Student: What are we starting from, and how does it sit on the target?

The target is cystatin-B, a cysteine protease inhibitor: QVKAQLEEKENCKFDVFKAMSFKSQVVAGTNYFIKVHVGDDRFIHLRVFRSLPHENKPLSLAAYQANKAEHDELTYF

The starting binder is a nanobody: QVQLVESGGGLAKPGGSLRLSCVATGTLYSMNTMGWYRQAPGKDRELVAEIAREGSTYYADSVKGRFTISRDDAKNAVYLQMSDLKSEDTAVYYCNIAELILDDYDIYEDDYWGQGTRVTVSS

Folding the sequences together gives this model.
Amino acid sequence: QVKAQLEEKENCKFDVFKAMSFKSQVVAGTNYFIKVHVGDDRFIHLRVFRSLPHENKPLSLAAYQANKAEHDELTYF
Amino acid sequence: QVQLVESGGGLAKPGGSLRLSCVATGTLYSMNTMGWYRQAPGKDRELVAEIAREGSTYYADSVKGRFTISRDDAKNAVYLQMSDLKSEDTAVYYCNIAELILDDYDIYEDDYWGQGTRVTVSS
């Protein structure tokens, strides 16, 4: 059971364990998640979508998270 | 500039197997996605499979469970293991490498295509 394995690894119990949503990384094209340094100690995480090559569409900035720190983990958002 | 060299195509019987290889010459940027496409006579080019740098894969429904895409970054290579081949898999197969290039001012895209390798599945 995945829940029990996670509880063992996290050394705690989850009273609530509900999958609310998930995202596919590859869906006829590619989402790229990119950490970008924008000066000083400021970082922005980008989600950039590249459509399939034969569609001839430009790169799309699909989403971003501003005000990130250097050690903020890049996630699938 | 990057050039792609495909190999491994040929004639196969239904139920047979082939392994396609594609090797890139030159240096690839680290942010790339590799893929295989195919074009049957009289049809549009279609995606077969793609694999992201981190190993995430996508397969067309028509090949799921039969084809496996893999990559070897040390060799700048992408492979397509084709099993349980069917006559409808007959096509010219093309290798594609899509790159995202980071420079000081922006993020750019570029992609490269191979010349194609023919796969024929017939009894």
């Amino acid at each position: 059971q995945v829940k029990a394995q996670l509880e063992e690894k996290e050394n705690c119990k989850f009273d609530v364990f509900k999958a609310m949503s998930f995202k596919s990384q590859v869906v006829a094209g590619t989402n790229y998640f990119i950490k970008v340094h924008v000066g000083d100690d400021r970082f922005i995480h980008l989600r950039v979508f590249r459509s399939l090559p034969h569609e001839n569409k430009p790169l799309s900035l699909a989403a971003y998270q501003a005000n990130k720190a250097e050690h903020d983990e890049l996630t699938y958002f | 500039q990057v050039q792609l060299v495909e190999s491994g195509g040929g004639l196969a019987k239904p139920g047979g197997s082939l392994r396609l290889s594609c090797v890139a010459t030159g240096t690839l940027y680290s942010m790339n996605t590799m893929g295989w496409y195919r074009q049957a006579p009289g049809k549009d080019r279609e995606l077969v499979a793609e694999i992201a740098r981190e190993g995430s894969t996508y397969y067309a429904d028509s090949v799921k469970g039969r084809f496996t895409i893999s990559r070897d970054d040390a060799k700048n290579a992408v492979y397509l293991q084709m099993s349980d081949l069917k006559s409808e898999d007959t096509a010219v197969y093309y290798c594609n490498i899509a790159e995202l290039i980071l420079d000081d001012y922006d993020i750019y895209e570029d992609d490269y295509w191979g010349q194609g390798t023919r796969v024929t599945v017939s009894s």

Tutor: It has no reliably predicted pose. Every structure here is modelled, so read each effect on binding as a prediction rather than a measurement. Residues are numbered sequentially along each chain, without antibody numbering. Each candidate is built on the baseline, the best design so far.

Student: Does p.Leu100Ser with p.Asp111Gln compromise recognition of the target?

Tutor: Yes, predicted recognition suffers. These replacements remove a hydrophobic side chain and a charge from CDR3, but neither design has a dependable pose to explain the decline. The start remains the baseline.

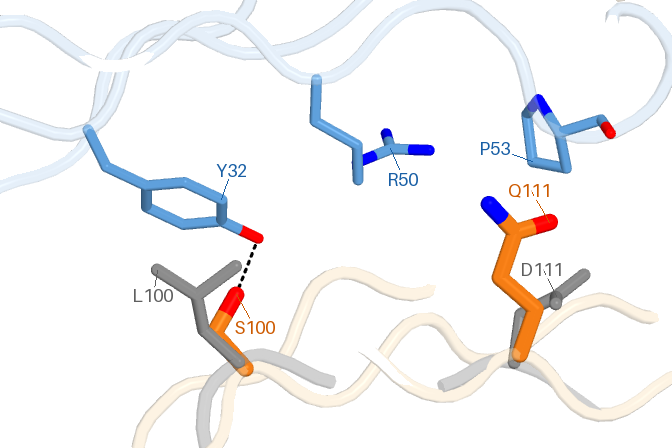
The site of p.Leu100Ser and p.Asp111Gln near target Tyr32, Arg50 and Pro53, with old side chains gray, new ones orange and target residues blue. Here and below, any dashes link polar atoms that lie close in one sampled model; the text goes by what most predictions agree on, which may be fewer bonds.

Student: What verdict would you give p.Tyr58His, p.Leu102Phe and p.Tyr105Asp together?

Tutor: Favourable; predicted binding goes up, and a credible pose emerges. In CDR2, His58 rests against target Val26 and Ala28. In CDR3, Phe102 meets target Ala19, and Asp105 forms a salt bridge with target Lys3. All three carry forward and share the credit.

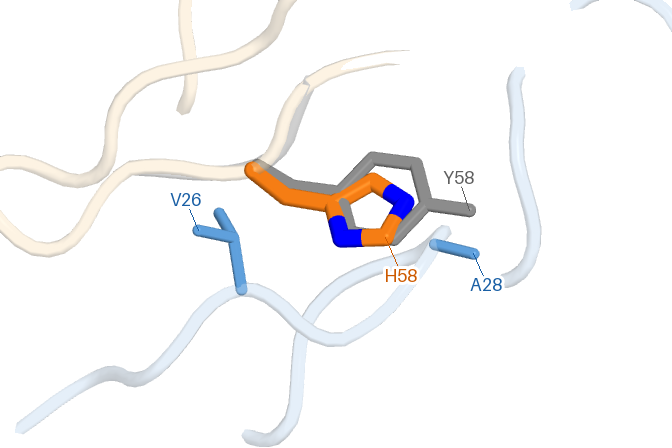
p.Tyr58His beside target Val26 and Ala28.

Student: How is the thermodynamic favourability of binding affected by p.Leu28Ile, p.Tyr29Val and p.Glu109Val?

Tutor: It is predicted to rise, making this the baseline. The two CDR1 positions make no lasting contact before or after. In CDR3, Val109 gives up glutamate's salt bridge to target Arg50, still touches Arg50 and Leu59, and adds target Tyr32. Hydrophobic packing may suit that patch, though other contacts shift and no replacement is isolated.

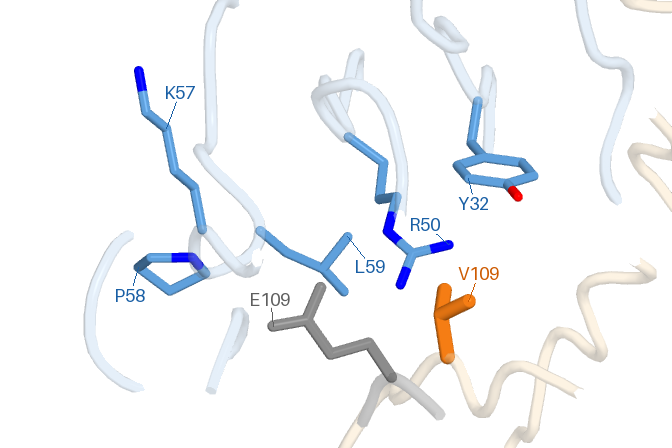
p.Glu109Val among target Tyr32, Arg50 and Leu59.

Student: Is a variant with p.Arg53Glu, p.Thr57Arg and p.Phe102Ile worth synthesizing for tighter binding?

Tutor: No, it is predicted to bind worse, so the baseline stands. In CDR2, Glu53 loses arginine's hydrogen bond to the target's Phe22 backbone, while position 57 only grazes target Val26 either way. Ile102 keeps target Ala19 and Phe22 but loses Ile34. Either loss could matter.

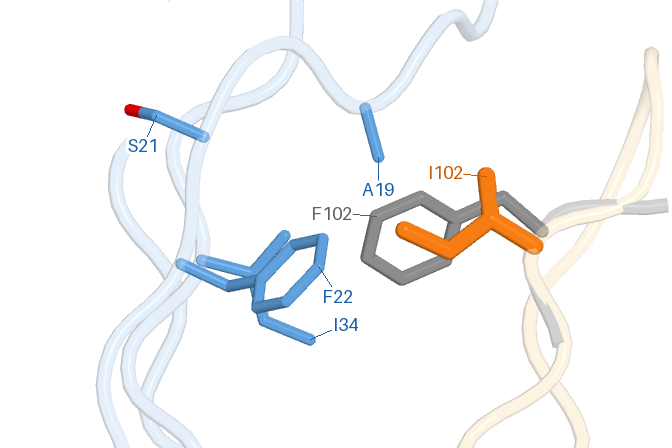
p.Phe102Ile facing target Ala19, Ser21, Phe22 and Ile34.

Student: Does p.Asp106Ser compromise recognition?

Tutor: No, modelled recognition improves, and Ser106 stays. In the baseline, this CDR3 aspartate hydrogen-bonds to the backbone of target Gln1, Val2 and Lys3; serine merely brushes Gln1. Binder Phe102 gains target Ser21, so perhaps the loop settles differently, but the contacts do not clearly explain the gain.

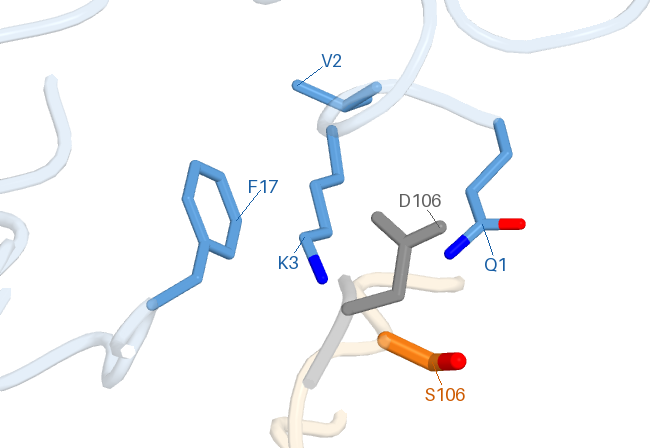
p.Asp106Ser near target Gln1, Val2, Lys3 and Phe17.

Student: What is your verdict on p.Ile51Trp?

Tutor: Unfavourable; predicted binding goes down, and it is dropped. Either side chain at this CDR2 position scarcely reaches target Val26. Binder Arg53 loses its packing against target Phe22, and binder Phe102 loses target Ser21, suggesting that the extra bulk disturbs the loops.

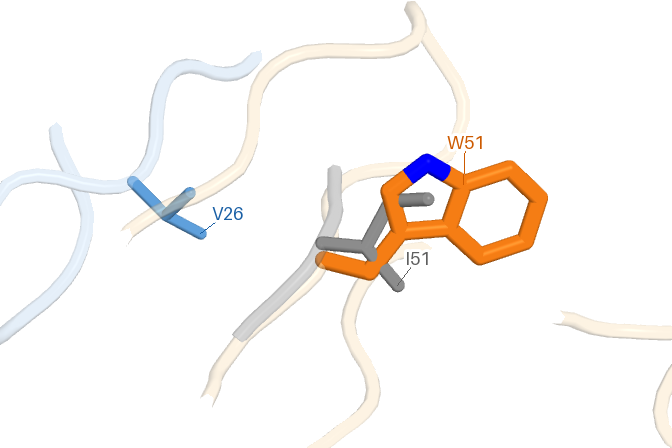
p.Ile51Trp near target Val26.

Student: How do p.Leu100Gly, p.Ile107Phe and p.Asp111Ala affect the favourability of binding?

Tutor: It falls sharply in the prediction, leaving no reliable pose. In the baseline, which we keep, Leu100 lies against target Phe22 and Tyr32, Ile107 covers target Ala19 and Ile34, and Asp111 pairs with target Arg50. Lost packing, crowding and lost charge are all plausible causes within CDR3.

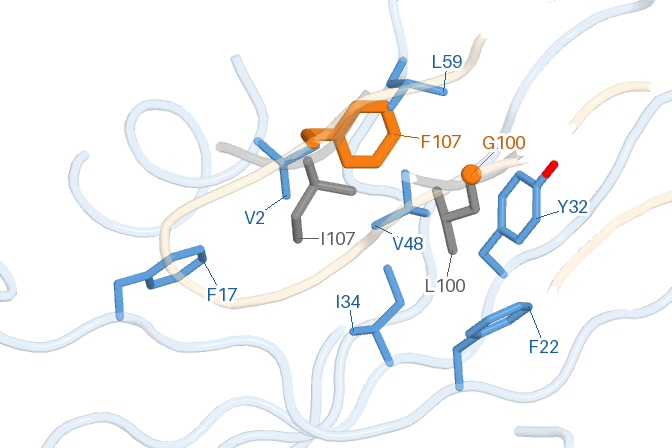
p.Ile107Phe and p.Leu100Gly with target Phe17, Phe22, Tyr32 and Ile34.

Student: Is p.Met34Ala with p.Ile51Trp worth synthesizing?

Tutor: Yes, likely worth it: predicted binding improves, and both enter the baseline. CDR1 position 34 has no steady contact either way, and Trp51 still just grazes target Val26. Elsewhere, binder Asn32 gains a hydrogen bond to target Ser24, while binder Leu100 and Ile107 gain target Ile34 and Phe17, respectively. Since tryptophan alone fares worse, alanine may make room for it inside the nanobody.

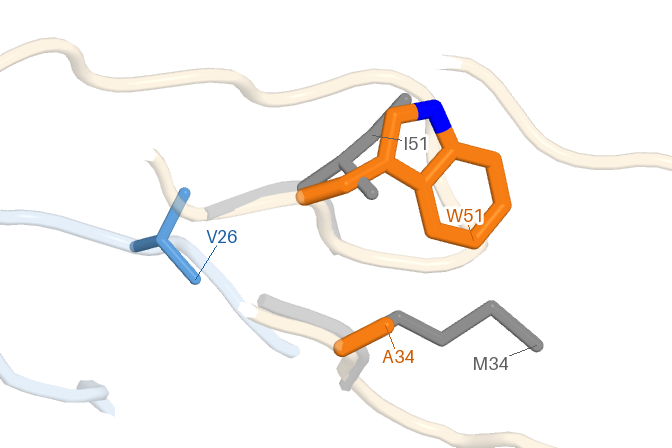
p.Ile51Trp and p.Met34Ala, with target Val26.

Student: Does p.Asn96Ile compromise recognition?

Tutor: Yes, in the model, so Asn96 stays. Both side chains at this CDR3 position touch target Pro53. However, the binder's framework loses contacts: Tyr37 with target Pro53, and Arg45 with target His54, including a backbone hydrogen bond. The branched isoleucine may unsettle that edge.

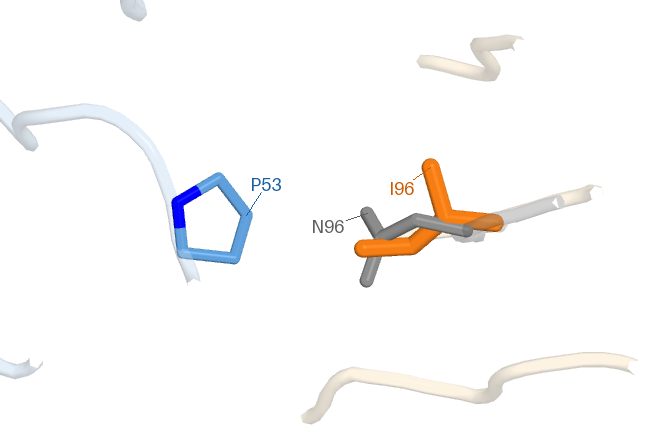
p.Asn96Ile against target Pro53.

Student: What verdict does p.Met31Phe get?

Tutor: Favourable; computed binding goes up, and it joins the baseline. Neither side chain at this CDR1 position holds a steady contact with the target, so the interface offers no explanation.

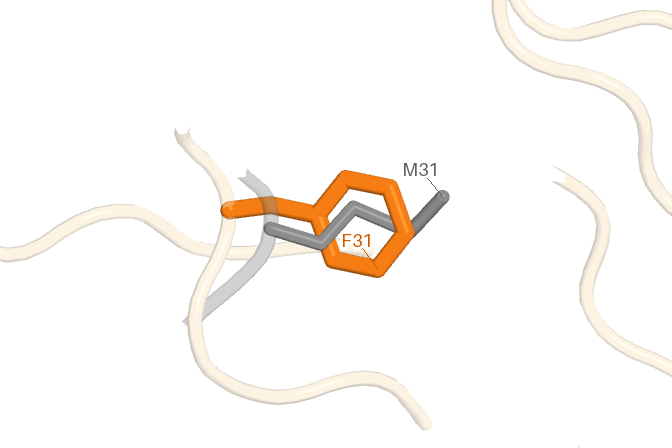
p.Met31Phe, with no target residue close enough to draw.

Student: How does p.Asn32Met affect the favourability of binding?

Tutor: It is predicted to go down, so we keep asparagine. Methionine in CDR1 still contacts target Phe22 but loses the hydrogen bond to target Ser24, which probably makes the polar amide the better fit.

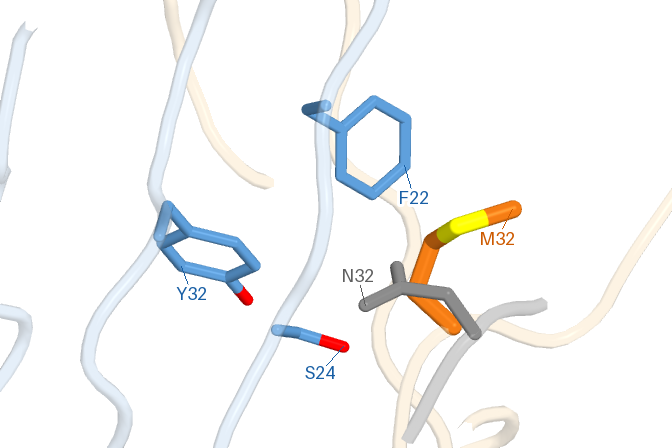
p.Asn32Met beside target Phe22, Ser24 and Tyr32.

Student: Is p.Glu50Leu worth making for tighter binding?

Tutor: No, it is expected to bind far worse, and the baseline holds. Glu50 in CDR2 hydrogen-bonds to the backbone of target Ala28 and Gly29. Leucine touches target Val26 and Gly29 but cannot supply those bonds, and several contacts elsewhere disappear. This loop looks hydrophobic, yet its backbone apparently needs a polar partner.

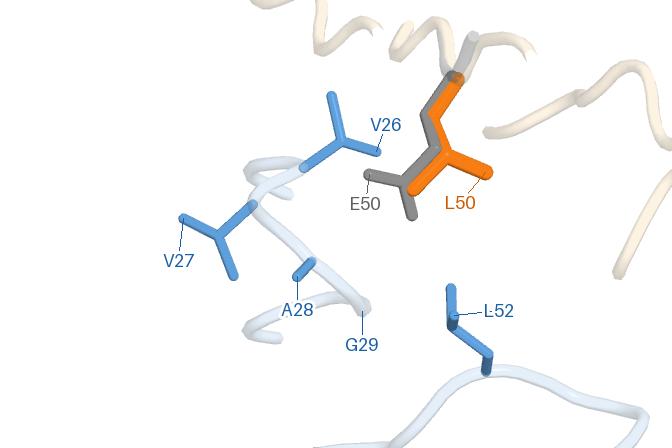
p.Glu50Leu beside target Val26, Val27, Ala28 and Gly29.

Student: Do p.Ser56Arg, p.His58Tyr and p.Asp105Tyr together compromise recognition?

Tutor: Yes, severely in the prediction; the pose becomes uncertain, and none is kept. They replace Ser56, which hydrogen-bonds to the target's Val26 backbone, and undo two earlier replacements, His58 and Asp105. Larger side chains may disrupt both CDR2's fit and the salt bridge to target Lys3, but their effects cannot be separated.

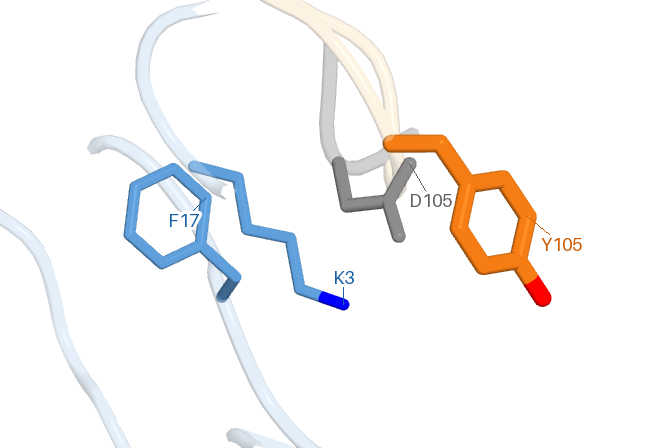
p.Asp105Tyr near target Lys3 and Phe17.

Student: What is your verdict on p.Asp105Leu alone?

Tutor: Unfavourable; modelled binding goes down, so Asp105 remains. Leucine keeps contact with target Lys3 and Phe17 and adds Val16, but forfeits the salt bridge. The extra packing seems not to repay that loss.

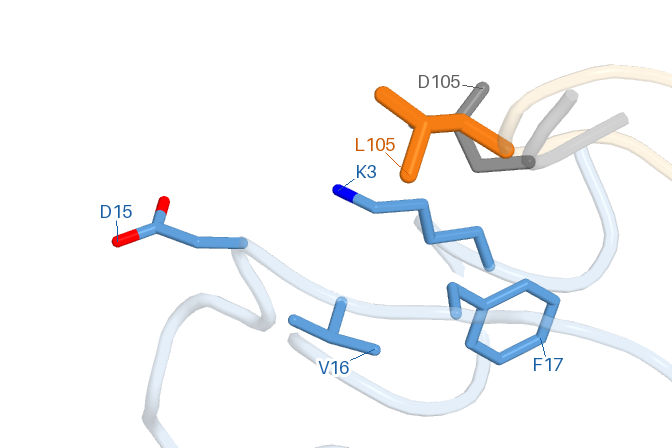
p.Asp105Leu among target Lys3, Asp15, Val16 and Phe17.

Student: How is the favourability of binding affected by p.Asp105Phe?

Tutor: It is predicted to drop, leaving the baseline unchanged. The ring reaches target Asp15 as well as Lys3, Val16 and Phe17, again without the salt bridge. Both single replacements suggest that charge matters more here than contact area.

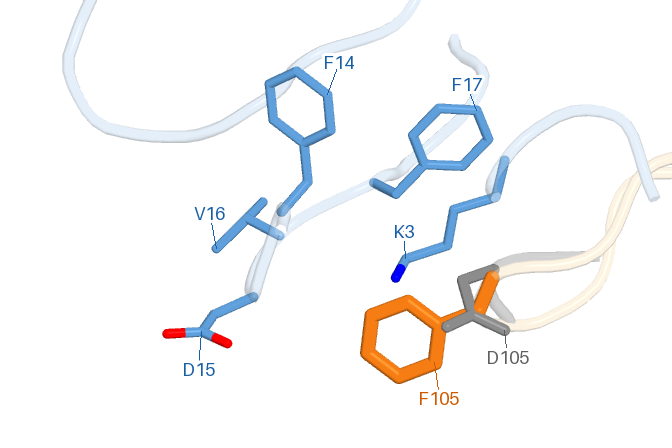
p.Asp105Phe among target Lys3, Asp15, Val16 and Phe17.

Student: Is a variant with p.Ala52Thr, p.Ala98Pro and p.Phe102Pro worth synthesizing?

Tutor: No, predicted binding is much worse, with no trustworthy pose. In the baseline, which stands, Ala52 in CDR2 nestles against target Ser24 and Val26, Ala98 brushes target Arg50, and Phe102 spans target Ala19, Ser21, Phe22 and Ile34. Losing that ring could be costly, as could constraining CDR3 with two prolines or crowding CDR2.

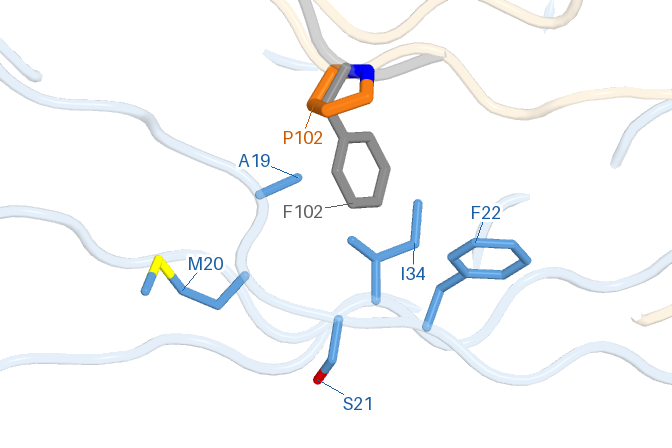
p.Phe102Pro facing target Ala19, Ser21, Phe22 and Ile34.

Student: Does p.Thr33His with p.Asp104Met compromise recognition?

Tutor: Yes, predicted recognition falls steeply, no convincing pose remains, and both are dropped. Thr33 in CDR1 lightly touches target Ser24, Val26, Thr30 and Tyr32, while Asp104 in CDR3 skims target Phe17. Histidine may be too large for that spot, though methionine could also be responsible.

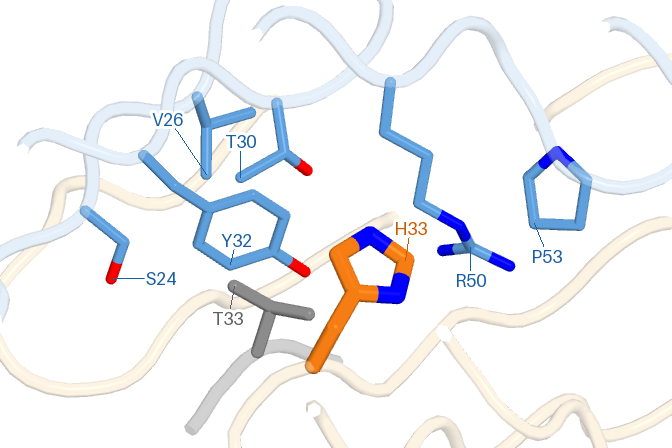
p.Thr33His near target Ser24, Val26, Thr30 and Tyr32.

Student: Which design is best overall?

Tutor: The baseline reached with p.Met31Phe, which has a confidently modelled interface and far better predicted binding than the start: QVQLVESGGGLAKPGGSLRLSCVATGTIVSFNTAGWYRQAPGKDRELVAEWAREGSTHYADSVKGRFTISRDDAKNAVYLQMSDLKSEDTAVYYCNIAELIFDDDSIYVDDYWGQGTRVTVSS

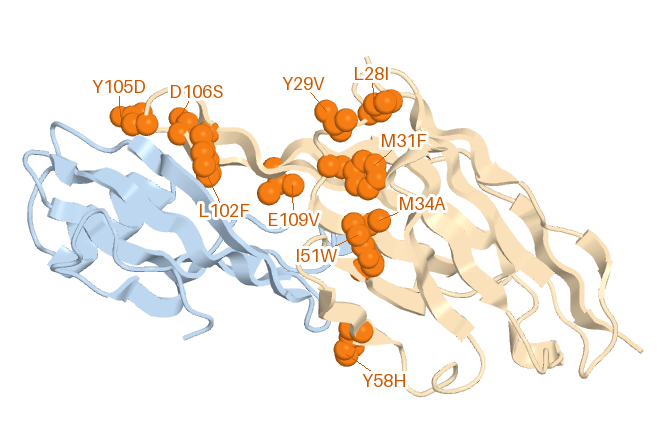
The final complex, with the target pale blue, the binder pale orange and side chains differing from the start as orange spheres.

Student: What does this target want from a binder?

Tutor: The predictions favour hydrophobic CDR3 side chains, Leu100, Phe102, Ile107 and Val109, over the target surface around Phe17, Ala19, Phe22, Tyr32 and Ile34. Alongside them, they favour acidic binder residues: Asp105 facing target Lys3 and, less directly tested, Asp111 facing target Arg50.

Along the target's stretch from Ser24 to Gly29, they favour hydrogen bonds from binder Asn32, Glu50, Glu54 and Ser56, with Ala52 and His58 packing nearby. Binder Tyr37, Arg45, Asn96 and Trp113 hold the edge at target Pro53 and His54. Away from direct contact, Phe31 is preferred, as is Trp51 when paired with Ala34.

Above all, the predictions argue against trading the polar side chains at binder positions 32, 50, 96 and 105 for hydrophobic ones. Evidence from combined replacements also cautions against glycine or proline in the CDR3 core, and against extra bulk at binder positions 33, 52 and 56.